# Antibody mutations at the surface of an Actinomycetes HMA domain

Target, an HMA domain-containing protein from Actinomycetes: MTTTVNVAGMTCGHCVSSVKEELAEVPGVTAVDVDLHSGGVSPVTIESSRELAPAEITEAVAEAGYSVA

Starting antibody Fv: VH: EVQLVESGGGLVQPGGSLRLSCSASGFIFSIRRMHWVRQVPGKGLVWISFTTLISNNIAYADSVRGRFIISRDNAKNTLYLEMNNLRGEDTAVYYCARTFQRVFDWGQGTLVTVSS VL: DIQLTQSPDSLAVSLGERATINCKSSQSLASSDYEFQRLNWYQQRPGQPPRLLIHWGDIRASGVPDRFSGSGFGTDFTLTITSLQAEDVAIYYCQQSLTRPSTFGQGTKLEIK

Predicted complex (target, then binder):
Amino acid sequence: MTTTVNVAGMTCGHCVSSVKEELAEVPGVTAVDVDLHSGGVSPVTIESSRELAPAEITEAVAEAGYSVA
Amino acid sequence: EVQLVESGGGLVQPGGSLRLSCSASGFIFSIRRMHWVRQVPGKGLVWISFTTLISNNIAYADSVRGRFIISRDNAKNTLYLEMNNLRGEDTAVYYCARTFQRVFDWGQGTLVTVSS
Amino acid sequence: DIQLTQSPDSLAVSLGERATINCKSSQSLASSDYEFQRLNWYQQRPGQPPRLLIHWGDIRASGVPDRFSGSGFGTDFTLTITSLQAEDVAIYYCQQSLTRPSTFGQGTKLEIK
């Protein structure tokens, strides 16, 4: 399954690594791709073996220090 | 500013039960992963438990699994720890904590003493 | 679980001198892109909760004086305090943030000689 969310606040490689690592810890996530648009809204594509609750994605992004737009 | 205020600590006999509460302010509680960490007086910090925002991922340290229950009430910005079948080794200061970028922000702690 | 071992367990250092505290991890704490280390340092003064000093191996937290520095890579990490001051009397903990559950070193007690 594939879910795309827009993430605000990312500016650098630390940001990308942090978001990927937090999302990868969500049960069922198998891959994460970040299309970094520094200073704007960056699309994040999440592949998973199960349907993800929007709240799970929001929590992981917030734990990394950013927000879902 | 993050504020976490623990309450509910006290003196309890072995085998007894106690419920800790943690009142949170200064951040959006309902979207944050929450933790309990304890510290035996004069000893180091030991992580106890966490829960995710909708409680769909909960974990416990082996030393408390089956005896302690973490829960949260997002409407009240409150985290709980129900502690059952308490033992002498559970005597500690219990800290409520949230994480941000995997760094802990700590409350002031509440002391639990398990003694005859 | 990732185990963290600090050394020494305690040390006494004269005012104005340098203190060095080591933390060794049972596994590499490098991030997936090897850009930073998932190792934090906390200071706990007597009667207080822990306070963040160093994030991601070597990044000082806001408001932390320059005399505190972190270094290290992989499994070996060091907290260095130069120009030791009386207010630095505390227990220092390393914490790994790479995997759940997050774990802590056993602590290093720093005293004034």

The site was mostly helical, spanning Gly13 to Glu25 and Ala55 to Ala64, with Gly65 and Tyr66 in a loop. It included Glu21, Glu22, Glu25, Glu56, Glu59 and Glu63.

Antibody residues carry H: (heavy) or L: (light) and are numbered sequentially along each chain; target residues have no prefix. All complex structures were computed, and effects on binding were judged from these models, without measurement. Each design was built on and compared with the current lead, initially the starting antibody.

## Design 1: H:p.Arg102Lys and L:p.Arg38Lys

H:Arg102 in CDR-H3 formed salt bridges with Glu22 and Glu25, and L:Arg38 in CDR-L1 with Glu21. Exchanging both for lysine was predicted to be tolerated, and the lead stayed. H:Lys102 held only Glu25, L:Lys38 kept Glu21, and H:Arg32 gained a bridge to Glu63. Retaining positive charge probably preserved the essential attraction.

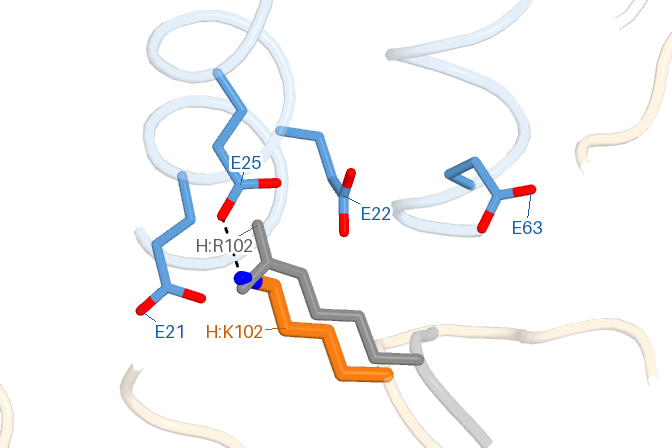
H:p.Arg102Lys beside Glu22 and Glu25, with the old side chain gray, the new one orange and target residues blue. The close-ups each come from a single predicted structure, whose polar contacts are dashed; some don't hold up in repeat predictions, and the text doesn't count them.

## Design 2: H:p.Ile31Leu, H:p.Thr99Asn and L:p.Phe36Gln

H:Ile31 grazed Glu59 and Ala62, H:Thr99 hydrogen-bonded to Glu63, and L:Phe36 rested against His14 and Ser17. The combination was predicted to be damaging. No reliable binding arrangement emerged, so contacts could not identify the cause.

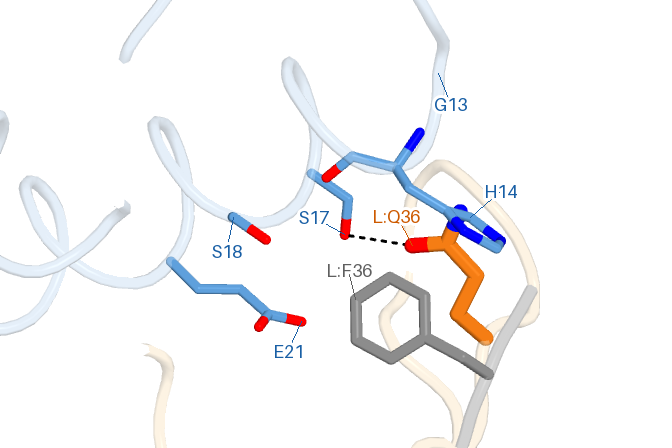
L:p.Phe36Gln near His14 and Ser17.

## Design 3: H:p.Arg33Asn, L:p.Asp33Trp and L:p.Phe36Leu

H:Arg33 bridged Glu22 and Glu59, L:Asp33 hydrogen-bonded to Ser17, and L:Phe36 covered His14 and Ser17. These mutations were predicted to be damaging, and the complex could not be modelled confidently. Removing a charge that served two glutamates was one plausible cause.

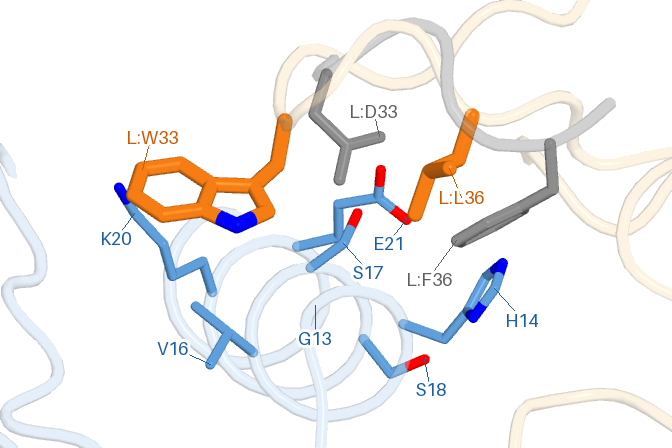
L:p.Asp33Trp and L:p.Phe36Leu near His14, Ser17 and Glu21.

## Design 4: H:p.Phe100Val

H:Phe100 in CDR-H3 lay against Gly65. Valine was predicted to be advantageous, and this design became the current lead. H:Val100 only brushed Ala62, Glu63 and Gly65, but H:Ile31 now packed against Ala62 and L:Arg100 bridged to Glu63. Less bulk may have let neighbouring loops settle closer.

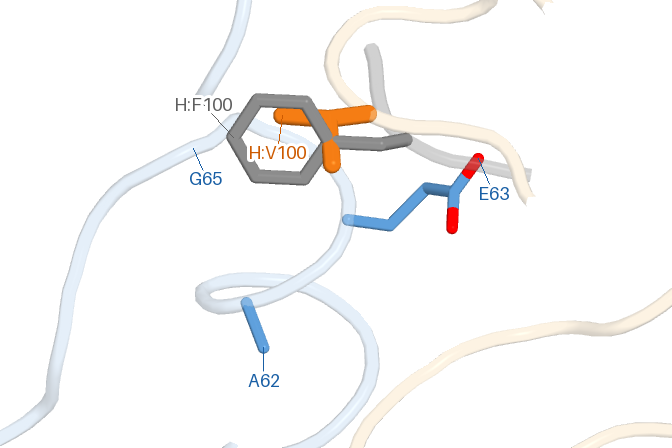
H:p.Phe100Val beside Ala62, Glu63 and Gly65.

## Design 5: H:p.Ile31Asp and L:p.Phe36Val

H:Ile31 in CDR-H1 sat against Ala62, and L:Phe36 against His14 and Ser17. The prediction for this pair was damaging. H:Asp31 scarcely reached Ala62, and L:Val36 kept only His14. Reduced packing, or added negative charge facing an acidic surface, could have been responsible.

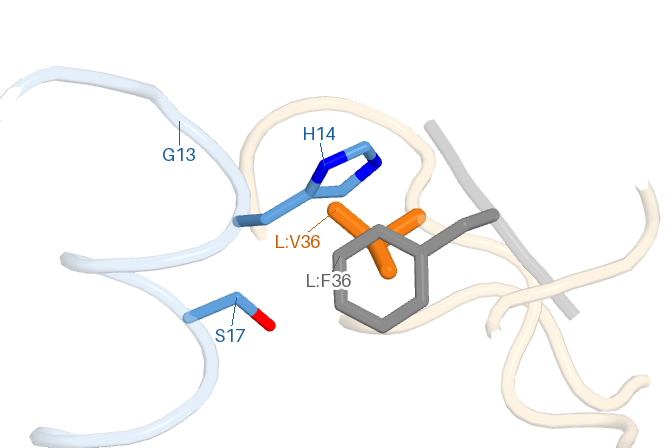
L:p.Phe36Val near Gly13, His14 and Ser17.

## Design 6: H:p.Gln101Lys and L:p.Phe36Leu

H:Gln101 hydrogen-bonded to the backbones of Glu63 and Ala64 and to Tyr66, and packed against Ala64; L:Phe36 covered His14 and Ser17. Replacing both was predicted to be damaging, with the antibody's placement left uncertain. Four unfavorable designs had now lacked L:Phe36, suggesting that its broad ring mattered, although it was never changed alone.

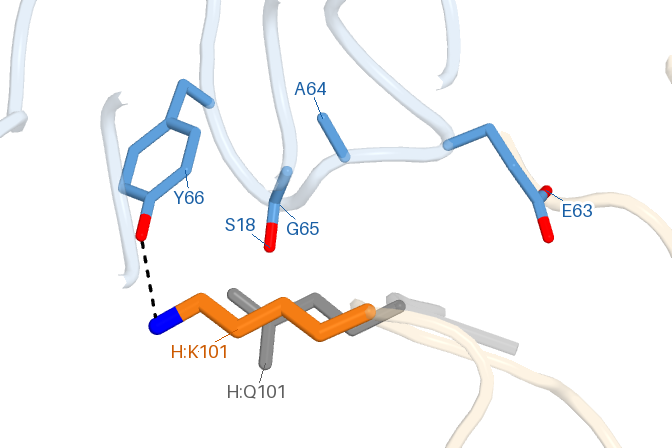
H:p.Gln101Lys near Glu63, Ala64 and Tyr66.

## Design 7: L:p.Asp33Gly and L:p.Glu35Asp

In CDR-L1, L:Asp33 packed against and hydrogen-bonded to Ser17, while L:Glu35 grazed His14. Shortening both was predicted to be tolerated, leaving the lead unchanged. Neither replacement kept a steady contact, but L:Ser31 gained a hydrogen bond to Glu21, perhaps in compensation.

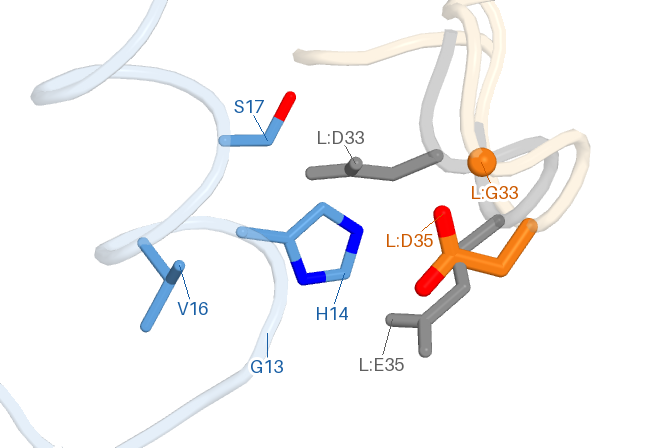
L:p.Asp33Gly and L:p.Glu35Asp near His14 and Ser17.

## Design 8: H:p.Arg102Leu and L:p.Ile59Phe

H:Arg102 paired with Glu22 and Glu25, whereas L:Ile59 in CDR-L2 scarcely met His14. This design was predicted to be severely damaging and yielded no dependable complex. Leucine, unlike the tolerated lysine, could not form salt bridges, making lost charge the likelier cause.

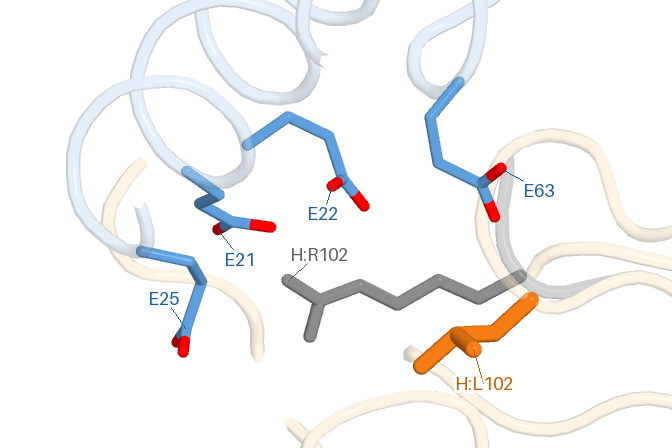
H:p.Arg102Leu beside Glu22 and Glu25.

## Design 9: H:p.Leu53Ser and L:p.Ile59Val

H:Leu53 in CDR-H2 leaned on Glu59, and L:Ile59 brushed His14. Together the mutations were predicted to be advantageous, and both entered the current lead. H:Ser53 hydrogen-bonded to Glu59 through backbone and side chain, while L:Val59 made no steady contact. H:Ile31, H:Arg32 and H:Arg33 gained packing against Thr58, Ala62 and Glu59, respectively. A hydroxyl plausibly suited the carboxylate better than leucine had, though serine was not tested alone.

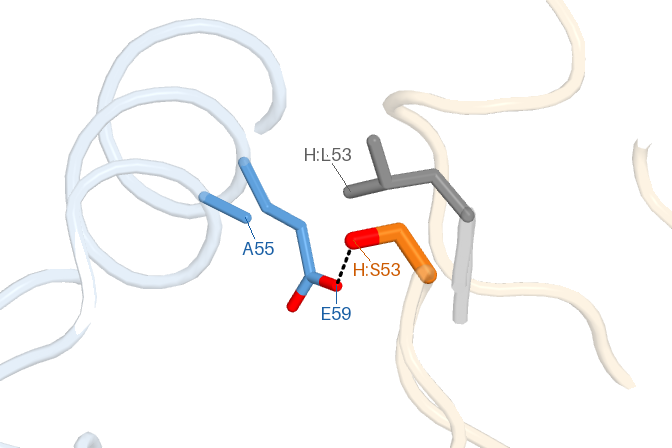
H:p.Leu53Ser beside Ala55 and Glu59.

## Design 10: L:p.Glu35Ile

L:Glu35 made only glancing contact with His14. Isoleucine was predicted to be tolerated and was not carried forward. It had no lasting target contact, so this side chain apparently contributed little.

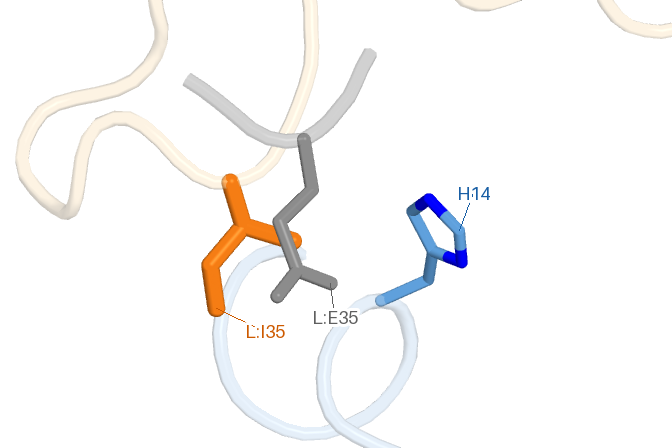
L:p.Glu35Ile near His14.

## Design 11: H:p.Arg33His, H:p.Gln101Arg and L:p.Asp33Asn

H:Arg33 bridged Glu22 and Glu59, H:Gln101 bonded to the Glu63 and Ala64 backbones, and L:Asp33 grazed Gly13 and Ser17. The predicted effect was damaging. H:Arg101 kept both bonds and L:Asn33 gained one to Ser17, but H:His33 offered only a hydrogen bond to Glu59. The two missing salt bridges seemed the likeliest explanation.

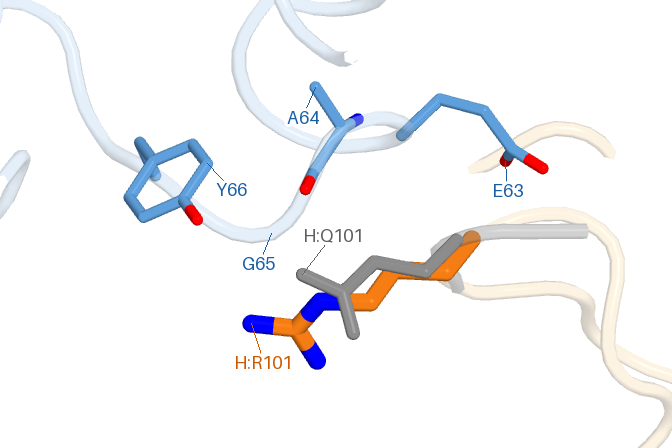
H:p.Gln101Arg near Glu63, Ala64 and Gly65.

## Design 12: H:p.Ser53Asp and H:p.Arg102His

H:Ser53 hydrogen-bonded to Glu59, and H:Arg102 bridged Glu22 and Glu25. Changing both was predicted to be strongly damaging, and no credible arrangement was found. Aspartate might have repelled Glu59, while the shorter, mostly neutral histidine was probably a poor substitute for arginine.

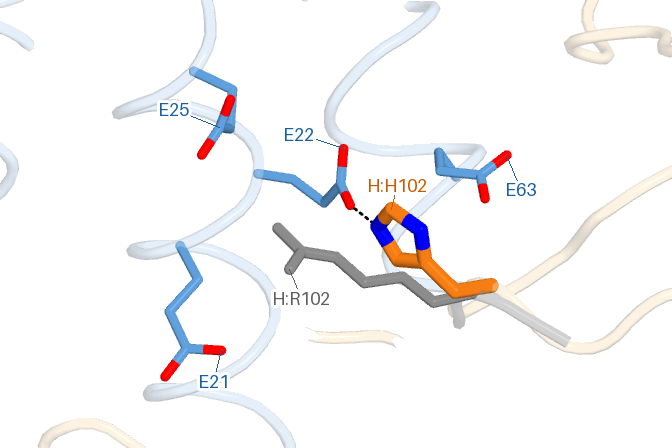
H:p.Arg102His beside Glu22 and Glu25.

## Design 13: H:p.Thr99Asn and L:p.Arg100Lys

H:Thr99 hydrogen-bonded to Glu63, and L:Arg100 in CDR-L3 paired with Glu22 and Glu25. The pair was predicted to be damaging. H:Asn99 hardly reached Glu63, L:Lys100 held only Glu25, and H:Arg33 lost its Glu22 bridge. Both mutations appeared to thin the polar network.

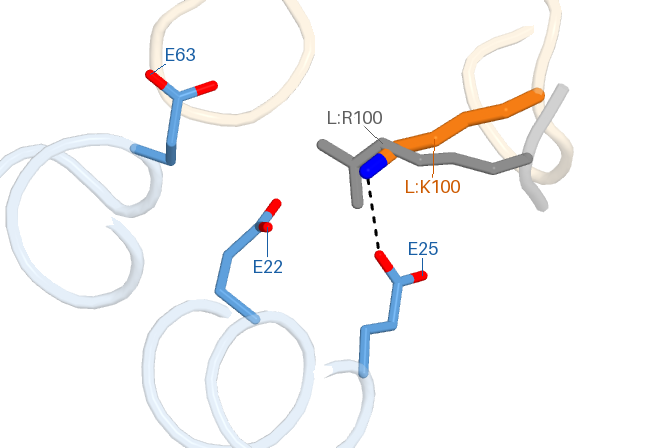
L:p.Arg100Lys near Glu22, Glu25 and Glu63.

## Design 14: L:p.Ser32Arg

L:Ser32 in CDR-L1 lightly touched Ser17. Arginine was predicted to be tolerated, and the lead was retained. L:Arg32 found no steady partner, suggesting that extra positive charge offered little unless it reached a carboxylate.

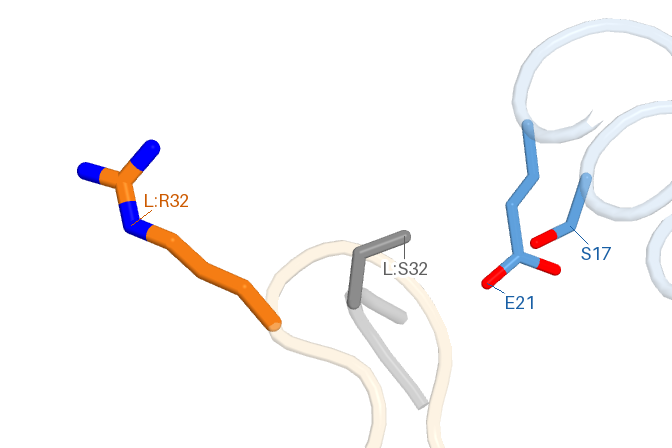
L:p.Ser32Arg near Ser17 and Glu21.

## Design 15: H:p.Arg32His, H:p.Thr99Ser and H:p.Gln101Arg

H:Arg32 packed against Ala62 and bonded to its backbone, H:Thr99 hydrogen-bonded to Glu63, and H:Gln101 held the Glu63 and Ala64 backbones. This combination was predicted to be advantageous and became the current lead.

H:His32 kept the packing, H:Ser99 kept its hydrogen bond, and H:Arg101 retained the Glu63 backbone bond while resting on Gly65. L:Ser32 gained two hydrogen bonds to Glu21, although L:Asp33 now lay near that like charge. No single mutation could be credited; H:Arg101 had also appeared in the unfavorable design 11.

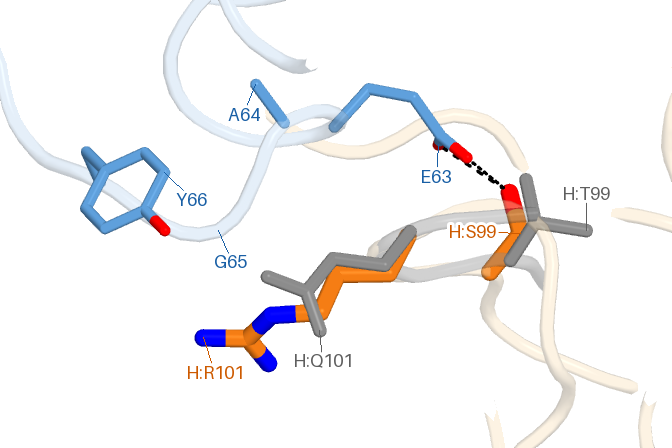
H:p.Gln101Arg and H:p.Thr99Ser near Glu63 and Gly65.

## Design 16: H:p.Ile31Arg, H:p.Val100His and L:p.Arg38Met

H:Ile31 packed against Thr58 and Ala62, H:Val100 skimmed Ala62, Glu63 and Gly65, and L:Arg38 bridged Glu21 and Glu22. These changes were predicted to be highly damaging. All three replacements made only faint contact, and L:Trp56 lost its packing against His14 and Ser18. Losing both nonpolar packing and salt bridges probably loosened the fit.

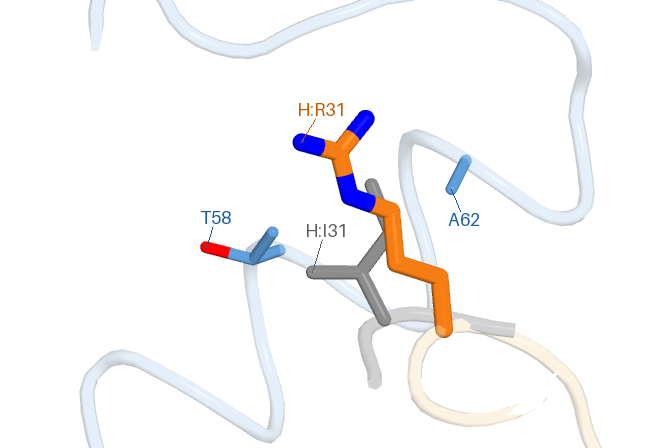
H:p.Ile31Arg beside Thr58 and Ala62.

## Design 17: H:p.Ser55Gly, L:p.Ser31Gly and L:p.Ser32Arg

H:Ser55 had no steady contact, L:Ser31 grazed Glu21, and L:Ser32 hydrogen-bonded to it twice. Replacing all three was predicted to be damaging. Neither glycine engaged the target, L:Arg32 merely brushed Ala24, and L:Glu35 lost contacts with His14 and Ser17. Unlike in design 14, arginine displaced established hydrogen bonds, which may explain the difference; the glycines could also have loosened their loops.

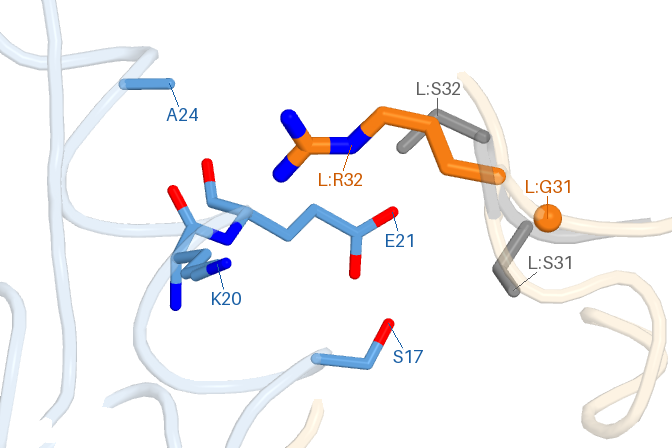
L:p.Ser32Arg and L:p.Ser31Gly near Glu21 and Ala24.

## The final design

Design 15 was the best overall, with a confidently modelled interface and a large predicted advantage over the start. It carried H:p.Arg32His, H:p.Leu53Ser, H:p.Thr99Ser, H:p.Phe100Val, H:p.Gln101Arg and L:p.Ile59Val.

Final sequence: VH: EVQLVESGGGLVQPGGSLRLSCSASGFIFSIHRMHWVRQVPGKGLVWISFTTSISNNIAYADSVRGRFIISRDNAKNTLYLEMNNLRGEDTAVYYCARSVRRVFDWGQGTLVTVSS VL: DIQLTQSPDSLAVSLGERATINCKSSQSLASSDYEFQRLNWYQQRPGQPPRLLIHWGDVRASGVPDRFSGSGFGTDFTLTITSLQAEDVAIYYCQQSLTRPSTFGQGTKLEIK

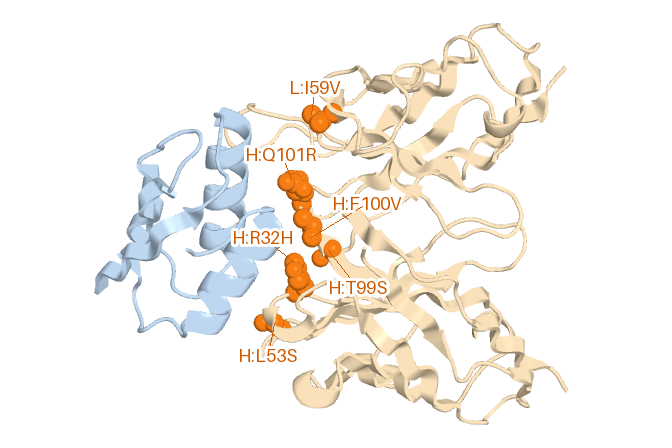
The final complex, with the target pale blue, the antibody pale orange and side chains differing from the start as orange spheres.

## What the predictions favored

The predictions favored long, positive side chains facing Glu21, Glu22, Glu25 and Glu59, supplied by H:Arg33, H:Arg102, L:Arg38 and L:Arg100. Small hydroxyl-bearing residues suited close approaches to glutamates: H:Ser53 at Glu59, H:Ser99 at Glu63 and L:Ser32 at Glu21. Packing came from H:Ile31 at Thr58 and Ala62, and from aromatic L:Phe36 and L:Trp56 around His14 and Ser18. Compact H:Val100 was the only improvement shown in isolation.

Changes to avoid were neutralizing those arginines, shrinking L:Phe36, charging H:Ile31 and placing aspartate beside Glu59, although each was tested only alongside other mutations.